Nanobody substitutions against a DUF721 domain-containing protein

The target was a bacterial DUF721 domain-containing protein.

Target sequence: MSNKARSGRFRTLGEAAKNLLDARLGSKLKDYEAVQAWPDAAGPKIASRCVALGIKSDILYVTVPTKVWFTELKALKKKLILNVNQRVGREVIKDIKFITGSSKRKQ

Starting nanobody, numbered sequentially rather than by an antibody scheme: DVQLQASGGGSVQAGGSLRLSCVASQNIYDFPFVGWYRQVPGSQRERVALIAGNEIDYAGSVEGRFTISRDNAKNSIYLQMNNLKPEDSAVYYCRALDDEAYWGQGTQVTVSS

This is the structural model for those sequences.
């Protein structure tokens, strides 16, 4: 029986559970930080109409009001990724996906 | 309504420069997007240069050669086009986008070898 299978395995399972918890808390922190950084990263003219929803697999999901906005923002994706990460102070996203929505604010 | 008037087009030889101007009838400094587009007959309009908030983006084919700028006091958007190539020949349009898109009338740019 290997040393890993005895008390080491129970300690290893405890370490695995702690590592999973730490990874989940880290994922929640990245999500919070990216969403909070979005308005300043995009600026008020864009952020007033494009809402950051959160991170999945290092991708920030952001709503856009129309297909025309989607087209324009897609061209800015690389710069917006850099702006979000710069405001957080570390790389928390690798990509942004824009989701077209129908929600409109008072016009 | 916002009316946009583009001007500054013309004919030049390859390697030459042109400066396009677009004057708005109203204040457009709060518009989220302002930019320049171009179209050759039989093709869709393609974006050339965009100011989006505080960011600027260029089509890859013009990056390093074209510069978009804005003068809020004059309600104007500019496109400085350097090292022009025959492939840049097109009708150039300015656009301001908020909830609605406002297009200028085109100005022809023709680049000959």
């Amino acid at each position: 029986m290997s040393n890993k299978a005895r008390s080491g395995r129970f300690r290893t399972l405890g370490e695995a559970a702690k590592n999973l918890l730490d990874a989940r808390l880290g994922s929640k922190l990245k999500d919070y930080e990216a969403v909070q950084a979005w308005p300043d990263a995009a600026g008020p003219k864009i952020a007033s109409r494009c809402v950051a929803l959160g991170i999945k697999s290092d991708i920030l999901y952001v709503t856009v009001p129309t297909k025309v906005w989607f087209t324009e923002l897609k061209a800015l994706k690389k710069k917006l990724i850099l702006n979000v990460n710069q405001r957080v102070g570390r790389e928390v996203i690798k990509d942004i996906k824009f989701i077209t929505g129908s929600s409109k604010r008072k016009q | 309504d916002v009316q946009l008037q583009a001007s500054g087009g013309g004919s030049v030889q390859a390697g030459g420069s042109l400066r396009l101007s677009c004057v708005a009838s109203q204040n457009i400094y709060d518009f989220p997007f302002v930019g320049w587009y171009r179209q050759v007959p039989g093709s869709q309009r393609e974006r050339v240069a965009l100011i989006a908030g505080n960011e600027i983006d260029y089509a890859g084919s013009v990056e390093g050669r074209f510069t978009i700028s804005r003068d809020n006091a004059k309600n104007s958007i500019y496109l400085q086009m350097n090292n022009l190539k025959p492939e840049d020949s097109a009708v150039y349009y300015c656009r301001a986008l908020d909830d609605e898109a406002y297009w200028g009338q085109g100005t022809q740019v023709t680049v000959s070898s």

All structures and effects on binding here were a prediction model's estimates, presumably reasonable but never measured.

Predicted binding with F33G worsened sharply. In the starting design, F33 in the binder's CDR1 lay against target W69, E72 and L73, whereas the glycine mutant could not be placed reliably on the target. Removing the ring probably emptied a largely hydrophobic site that anchored the complex. The starting design remained the running best.

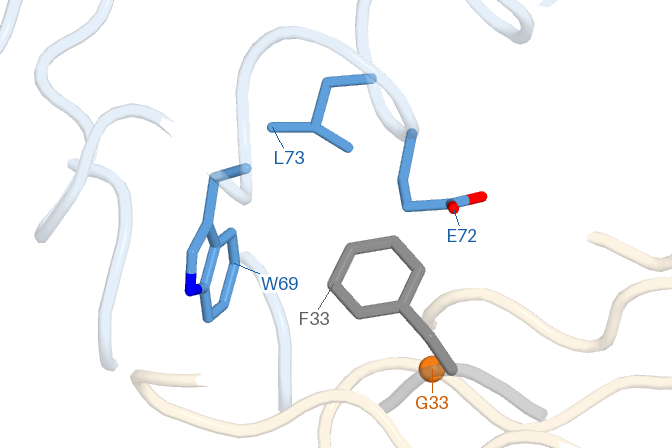
F33G, with the old side chain in gray, the new residue in orange and target W69, E72 and L73 in blue. These views use one predicted model apiece and draw its polar contacts as dashes; the description keeps to bonds found in a majority of the models.

The binder carrying D98G was predicted to outperform the running best, and the substitution was kept. This CDR3 position gave up a salt bridge to target R49 and gained a backbone hydrogen bond to target W69. Glycine's flexibility may have let the loop settle closer, with binder D99 still there to pair with R49. A close approach between two positive charges, binder R70 and target K45, also disappeared.

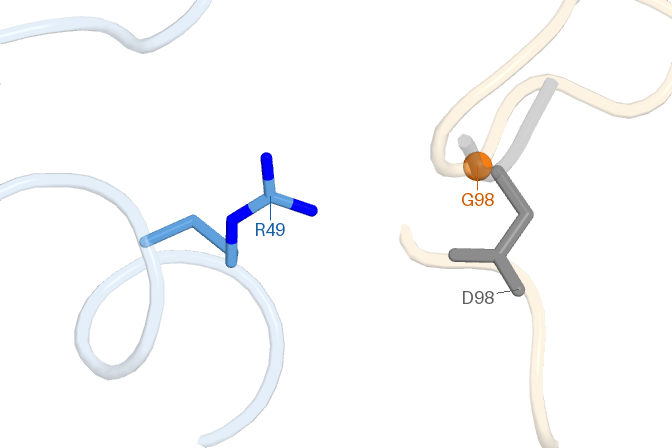
D98G beside target R49.

Following F33Y and G53R together, modelled binding was greatly reduced. Binder F33 had been touching target I46, W69, E72 and L73, while G53 in CDR2 only grazed I46. No dependable arrangement of the complex emerged for the mutant. Both substitutions added bulk and polarity near I46, but this pair alone could not show which did the harm.

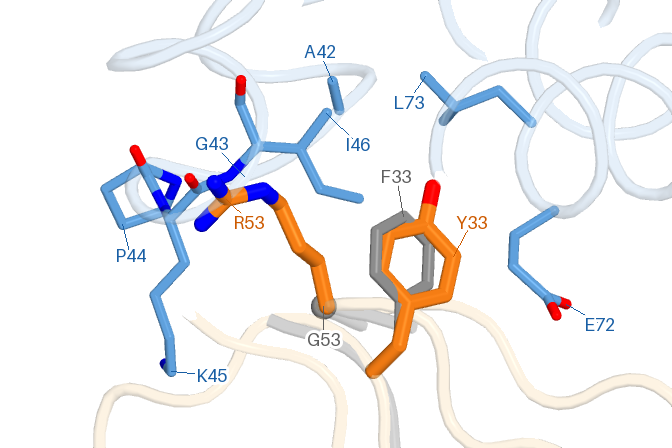
F33Y and G53R laid onto the earlier design's pose, near target residues including K45, I46, E72 and L73.

In the modelled complex, the mutant with F33Y alone bound far less favorably than the running best. One added hydroxyl was enough to leave the binder without a convincing placement. The site formed by target I46, W69, E72 and L73 presumably fitted phenylalanine closely, with no room or suitable partner for a polar tip.

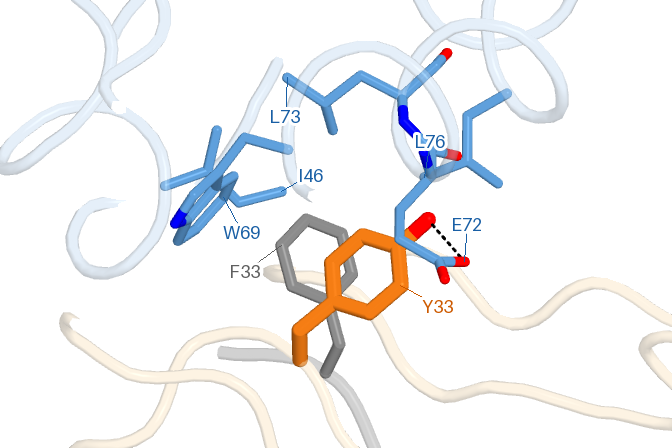
F33Y among target I46, W69, E72, L73 and L76.

Once A52Q was in the sequence, expected affinity was much lower. The small CDR2 alanine had rested against target L76, and with glutamine the binding geometry became uncertain. A longer, polar side chain was probably hard to accommodate against that leucine.

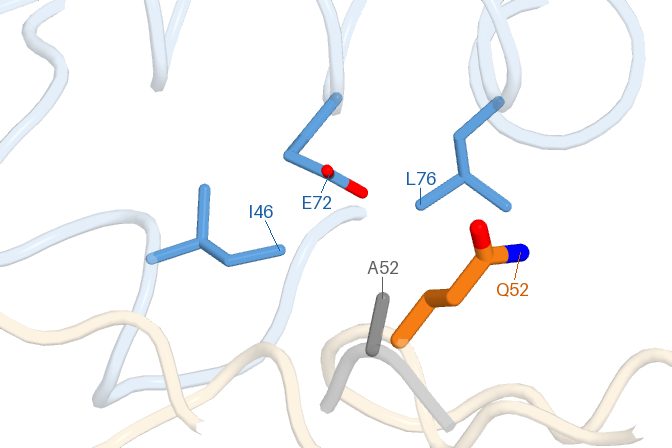
A52Q near target I46, E72 and L76.

Computed binding with L97I improved, and it joined D98G in the running best. Leucine at this CDR3 position had contacted target V68 and W69, while isoleucine contacted V68 and E72. Branching closer to the backbone may have suited the helix surface better at the same size. The gain came even though binder R70 moved back near target K45, suggesting that this repulsion was not decisive.

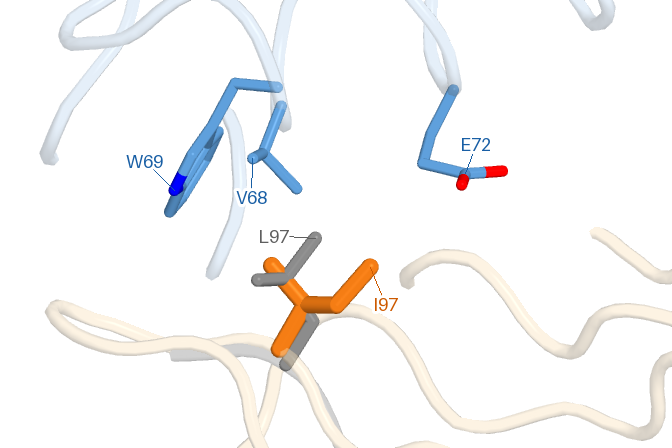
L97I with target V68, W69 and E72.

The mutant carrying Y29Q and R95S was predicted to fall far short of the running best. Binder Y29 in CDR1 had made a backbone hydrogen bond to target K45, and R95 in CDR3 a salt bridge to target E72. No trustworthy complex was obtained after the change. Since a backbone bond need not depend on the side chain, losing the arginine's charge seemed the likelier cause, although R95S was never tried alone.

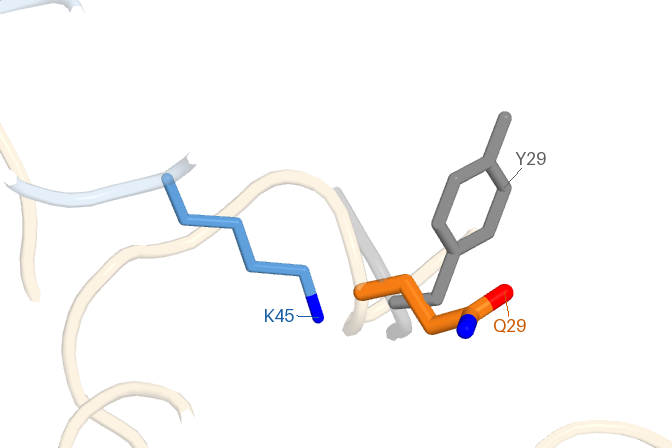
Y29Q laid onto the earlier design's pose, beside target K45.

Following P32L, predicted binding dropped steeply. The CDR1 proline had sat against target K45 and W69, and the leucine mutant found no well-defined fit. Leucine may have been too large for this spot right next to binder F33.

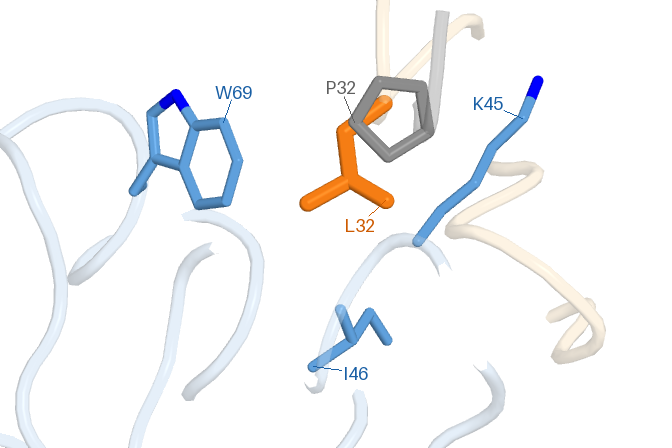
P32L near target K45, I46 and W69.

In the computed complex, the Y29M mutant bound about as favorably as the running best and was not adopted. Methionine made the same backbone hydrogen bond to target K45 as tyrosine had, which suggested that the aromatic ring contributed little.

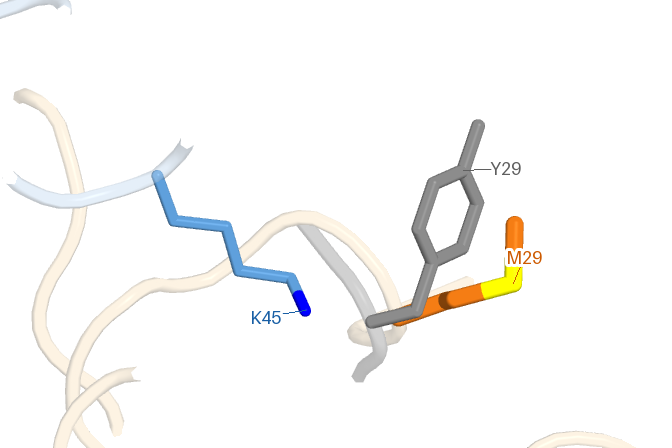
Y29M beside target K45.

With L50G and G53S in CDR2, expected affinity was lower. Binder L50 had leaned on target E72, but glycine made no consistent contact. Serine at 53 donated a hydrogen bond to the backbone of target A42, where glycine had only brushed A42 and I46. Binder D57 also lost its contact with target L76 and its salt bridge to K79. These losses apparently outweighed both the new bond and the separation of binder R70 from target K45, though neither substitution was isolated.

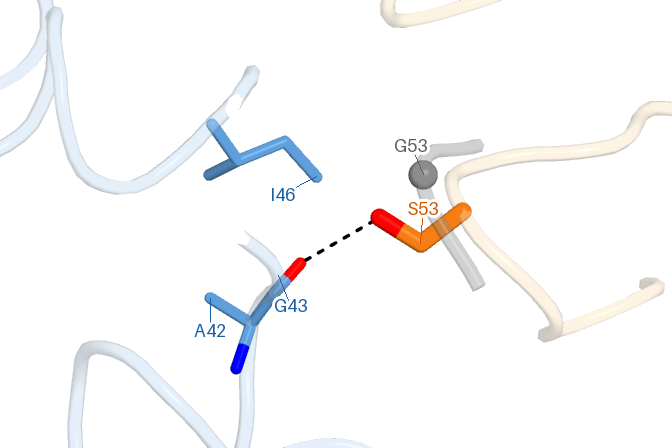
G53S near target A42, G43 and I46.

Modelled binding with G98F worsened. Phenylalanine retained the backbone hydrogen bond to target W69 and added contact with target R49, so the contacts did not explain the decline. One possibility was that CDR3 preferred a backbone shape most easily reached by glycine.

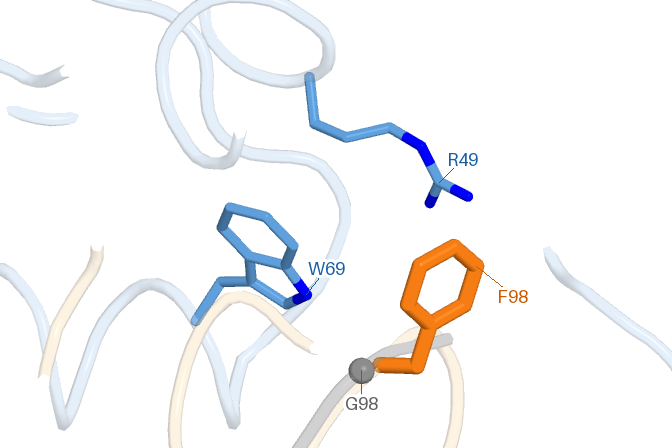
G98F with target R49 and W69.

The binder carrying F33Y and G53A was predicted to underperform the running best by a wide margin. Binder G53 had been lightly touching target A42 and I46, and F33 had occupied its usual site, but the mutant could not be positioned with any certainty. F33Y had already done this alone, and a small side chain at 53 rescued it no more than arginine had.

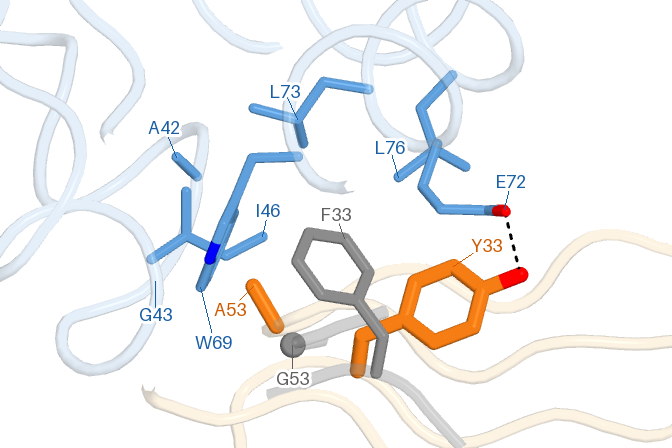
F33Y and G53A among target residues including A42, I46, W69, E72 and L73.

Following P32A and D57Y, computed binding was enhanced, and both were carried forward. Alanine at 32 still touched target W69 but no longer K45. In CDR2, position 57 exchanged its contact with target L76 and salt bridge to K79 for tyrosine packing against target A75. Elsewhere, framework R47 of the binder gained contact with A75 and a hydrogen bond to the backbone of target T71, and binder I97 reached W69. Binder L50 lost contact with target E72, and binder R70 parted from K45. The nanobody may have settled differently along the helix, but the credit could not be divided between the two substitutions.

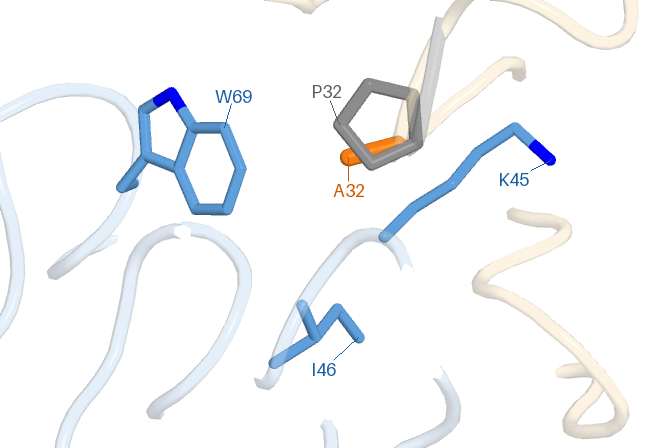
P32A near target K45, I46 and W69.

In the predicted complex, the G98I mutant bound less favorably than the running best. The backbone hydrogen bond to target W69 survived, and binder D99 gained one to target T66. However, binder F33 lost contact with target I46, as did binder I97 with W69. The branched side chain probably disturbed the neighboring packing. Glycine had now done better here than aspartate, phenylalanine and isoleucine.

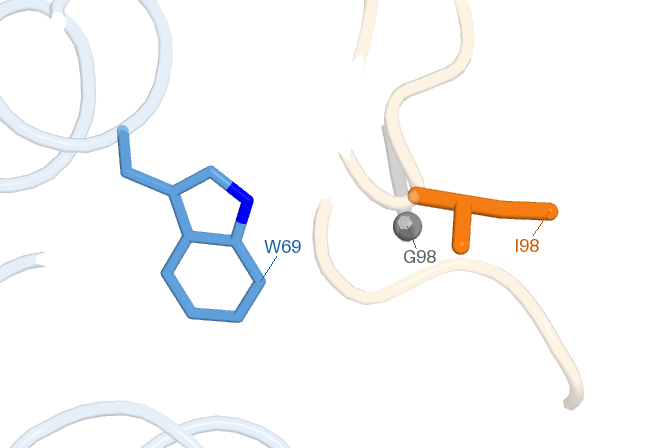
G98I beside target W69.

Once Y29W and D99E were in the sequence, expected affinity was essentially unchanged, and neither was kept. Tryptophan only skimmed target K45 and lacked the earlier backbone hydrogen bond, while binder A32 picked up contact with that lysine. Glutamate at 99 in CDR3 preserved the salt bridge to target R49. Charge seemed to matter more than length there, although opposing effects of the two substitutions could have cancelled.

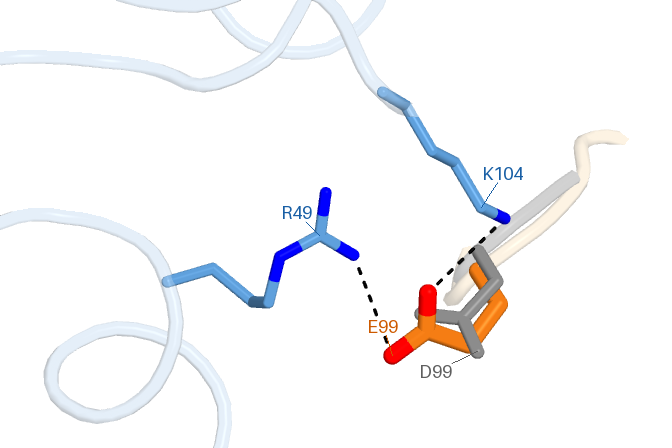
D99E with target R49 and K104.

Predicted binding with E55L improved, making this mutant the running best. The CDR2 glutamate had lain against target K79 and hydrogen bonded to N83, whereas leucine contacted target L80 instead. Pairing two leucines plausibly buried enough nonpolar surface to outweigh a hydrogen bond that had to compete with water.

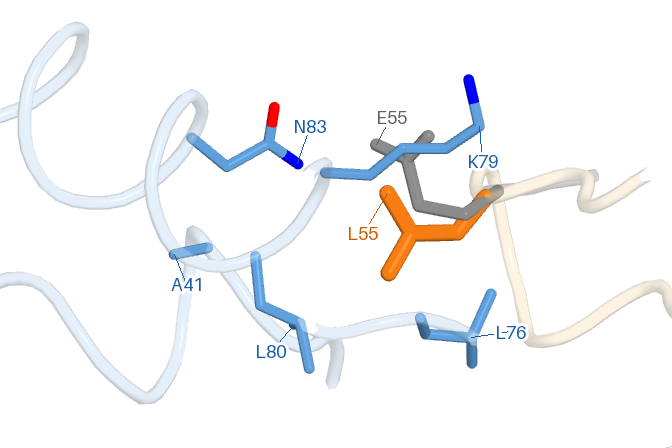
E55L among target A41, L76, K79, L80 and N83.

The best design overall combined P32A, E55L, D57Y, L97I and D98G. It was predicted to bind far better than the starting nanobody, with a confidently modelled interface.

Final sequence: DVQLQASGGGSVQAGGSLRLSCVASQNIYDFAFVGWYRQVPGSQRERVALIAGNLIYYAGSVEGRFTISRDNAKNSIYLQMNNLKPEDSAVYYCRAIGDEAYWGQGTQVTVSS

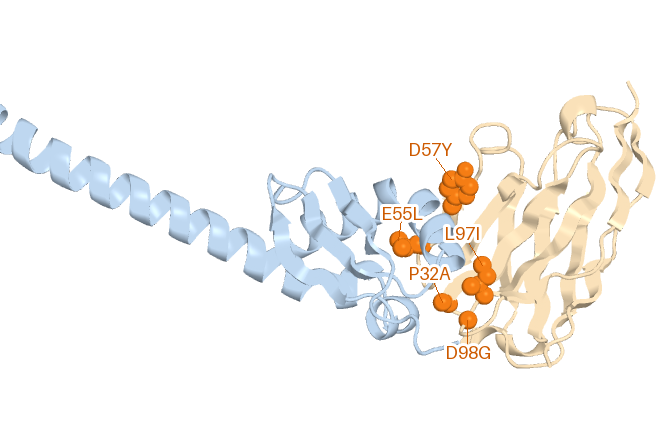
The whole final complex, with the target in pale blue, the binder in pale orange and side chains that differ from the start as orange spheres.

Taken together, the predictions favored a closely fitted hydrophobic center against the target's helices. Binder F33 was its apparent anchor, touching target I46, W69, E72, L73 and L76 in the final complex. Around it, the preferred design had aliphatic side chains at binder positions 50, 55 and 97, with L50 on target L76, L55 on target L80 and I97 on target V68, W69 and E72. A small alanine at binder 32 and a tyrosine at 57, facing target W69 and A75 respectively, were favored as a pair. Glycine was the best residue tried at 98, where the binder's backbone bonded to W69.

The favored design also kept complementary polar partners. Target E72 formed salt bridges with binder R47 and R95 and a hydrogen bond with framework Y37, while target R49 paired with an acidic residue at binder 99. Binder position 29 was comparatively tolerant. The predictions argued against removing the F33 ring or adding a hydroxyl to it, against larger side chains such as leucine at 32 or glutamine at 52, and against bulk at 98. Less certainly, since the evidence came from double mutants, they also argued against giving up the side chains of binder L50 and R95.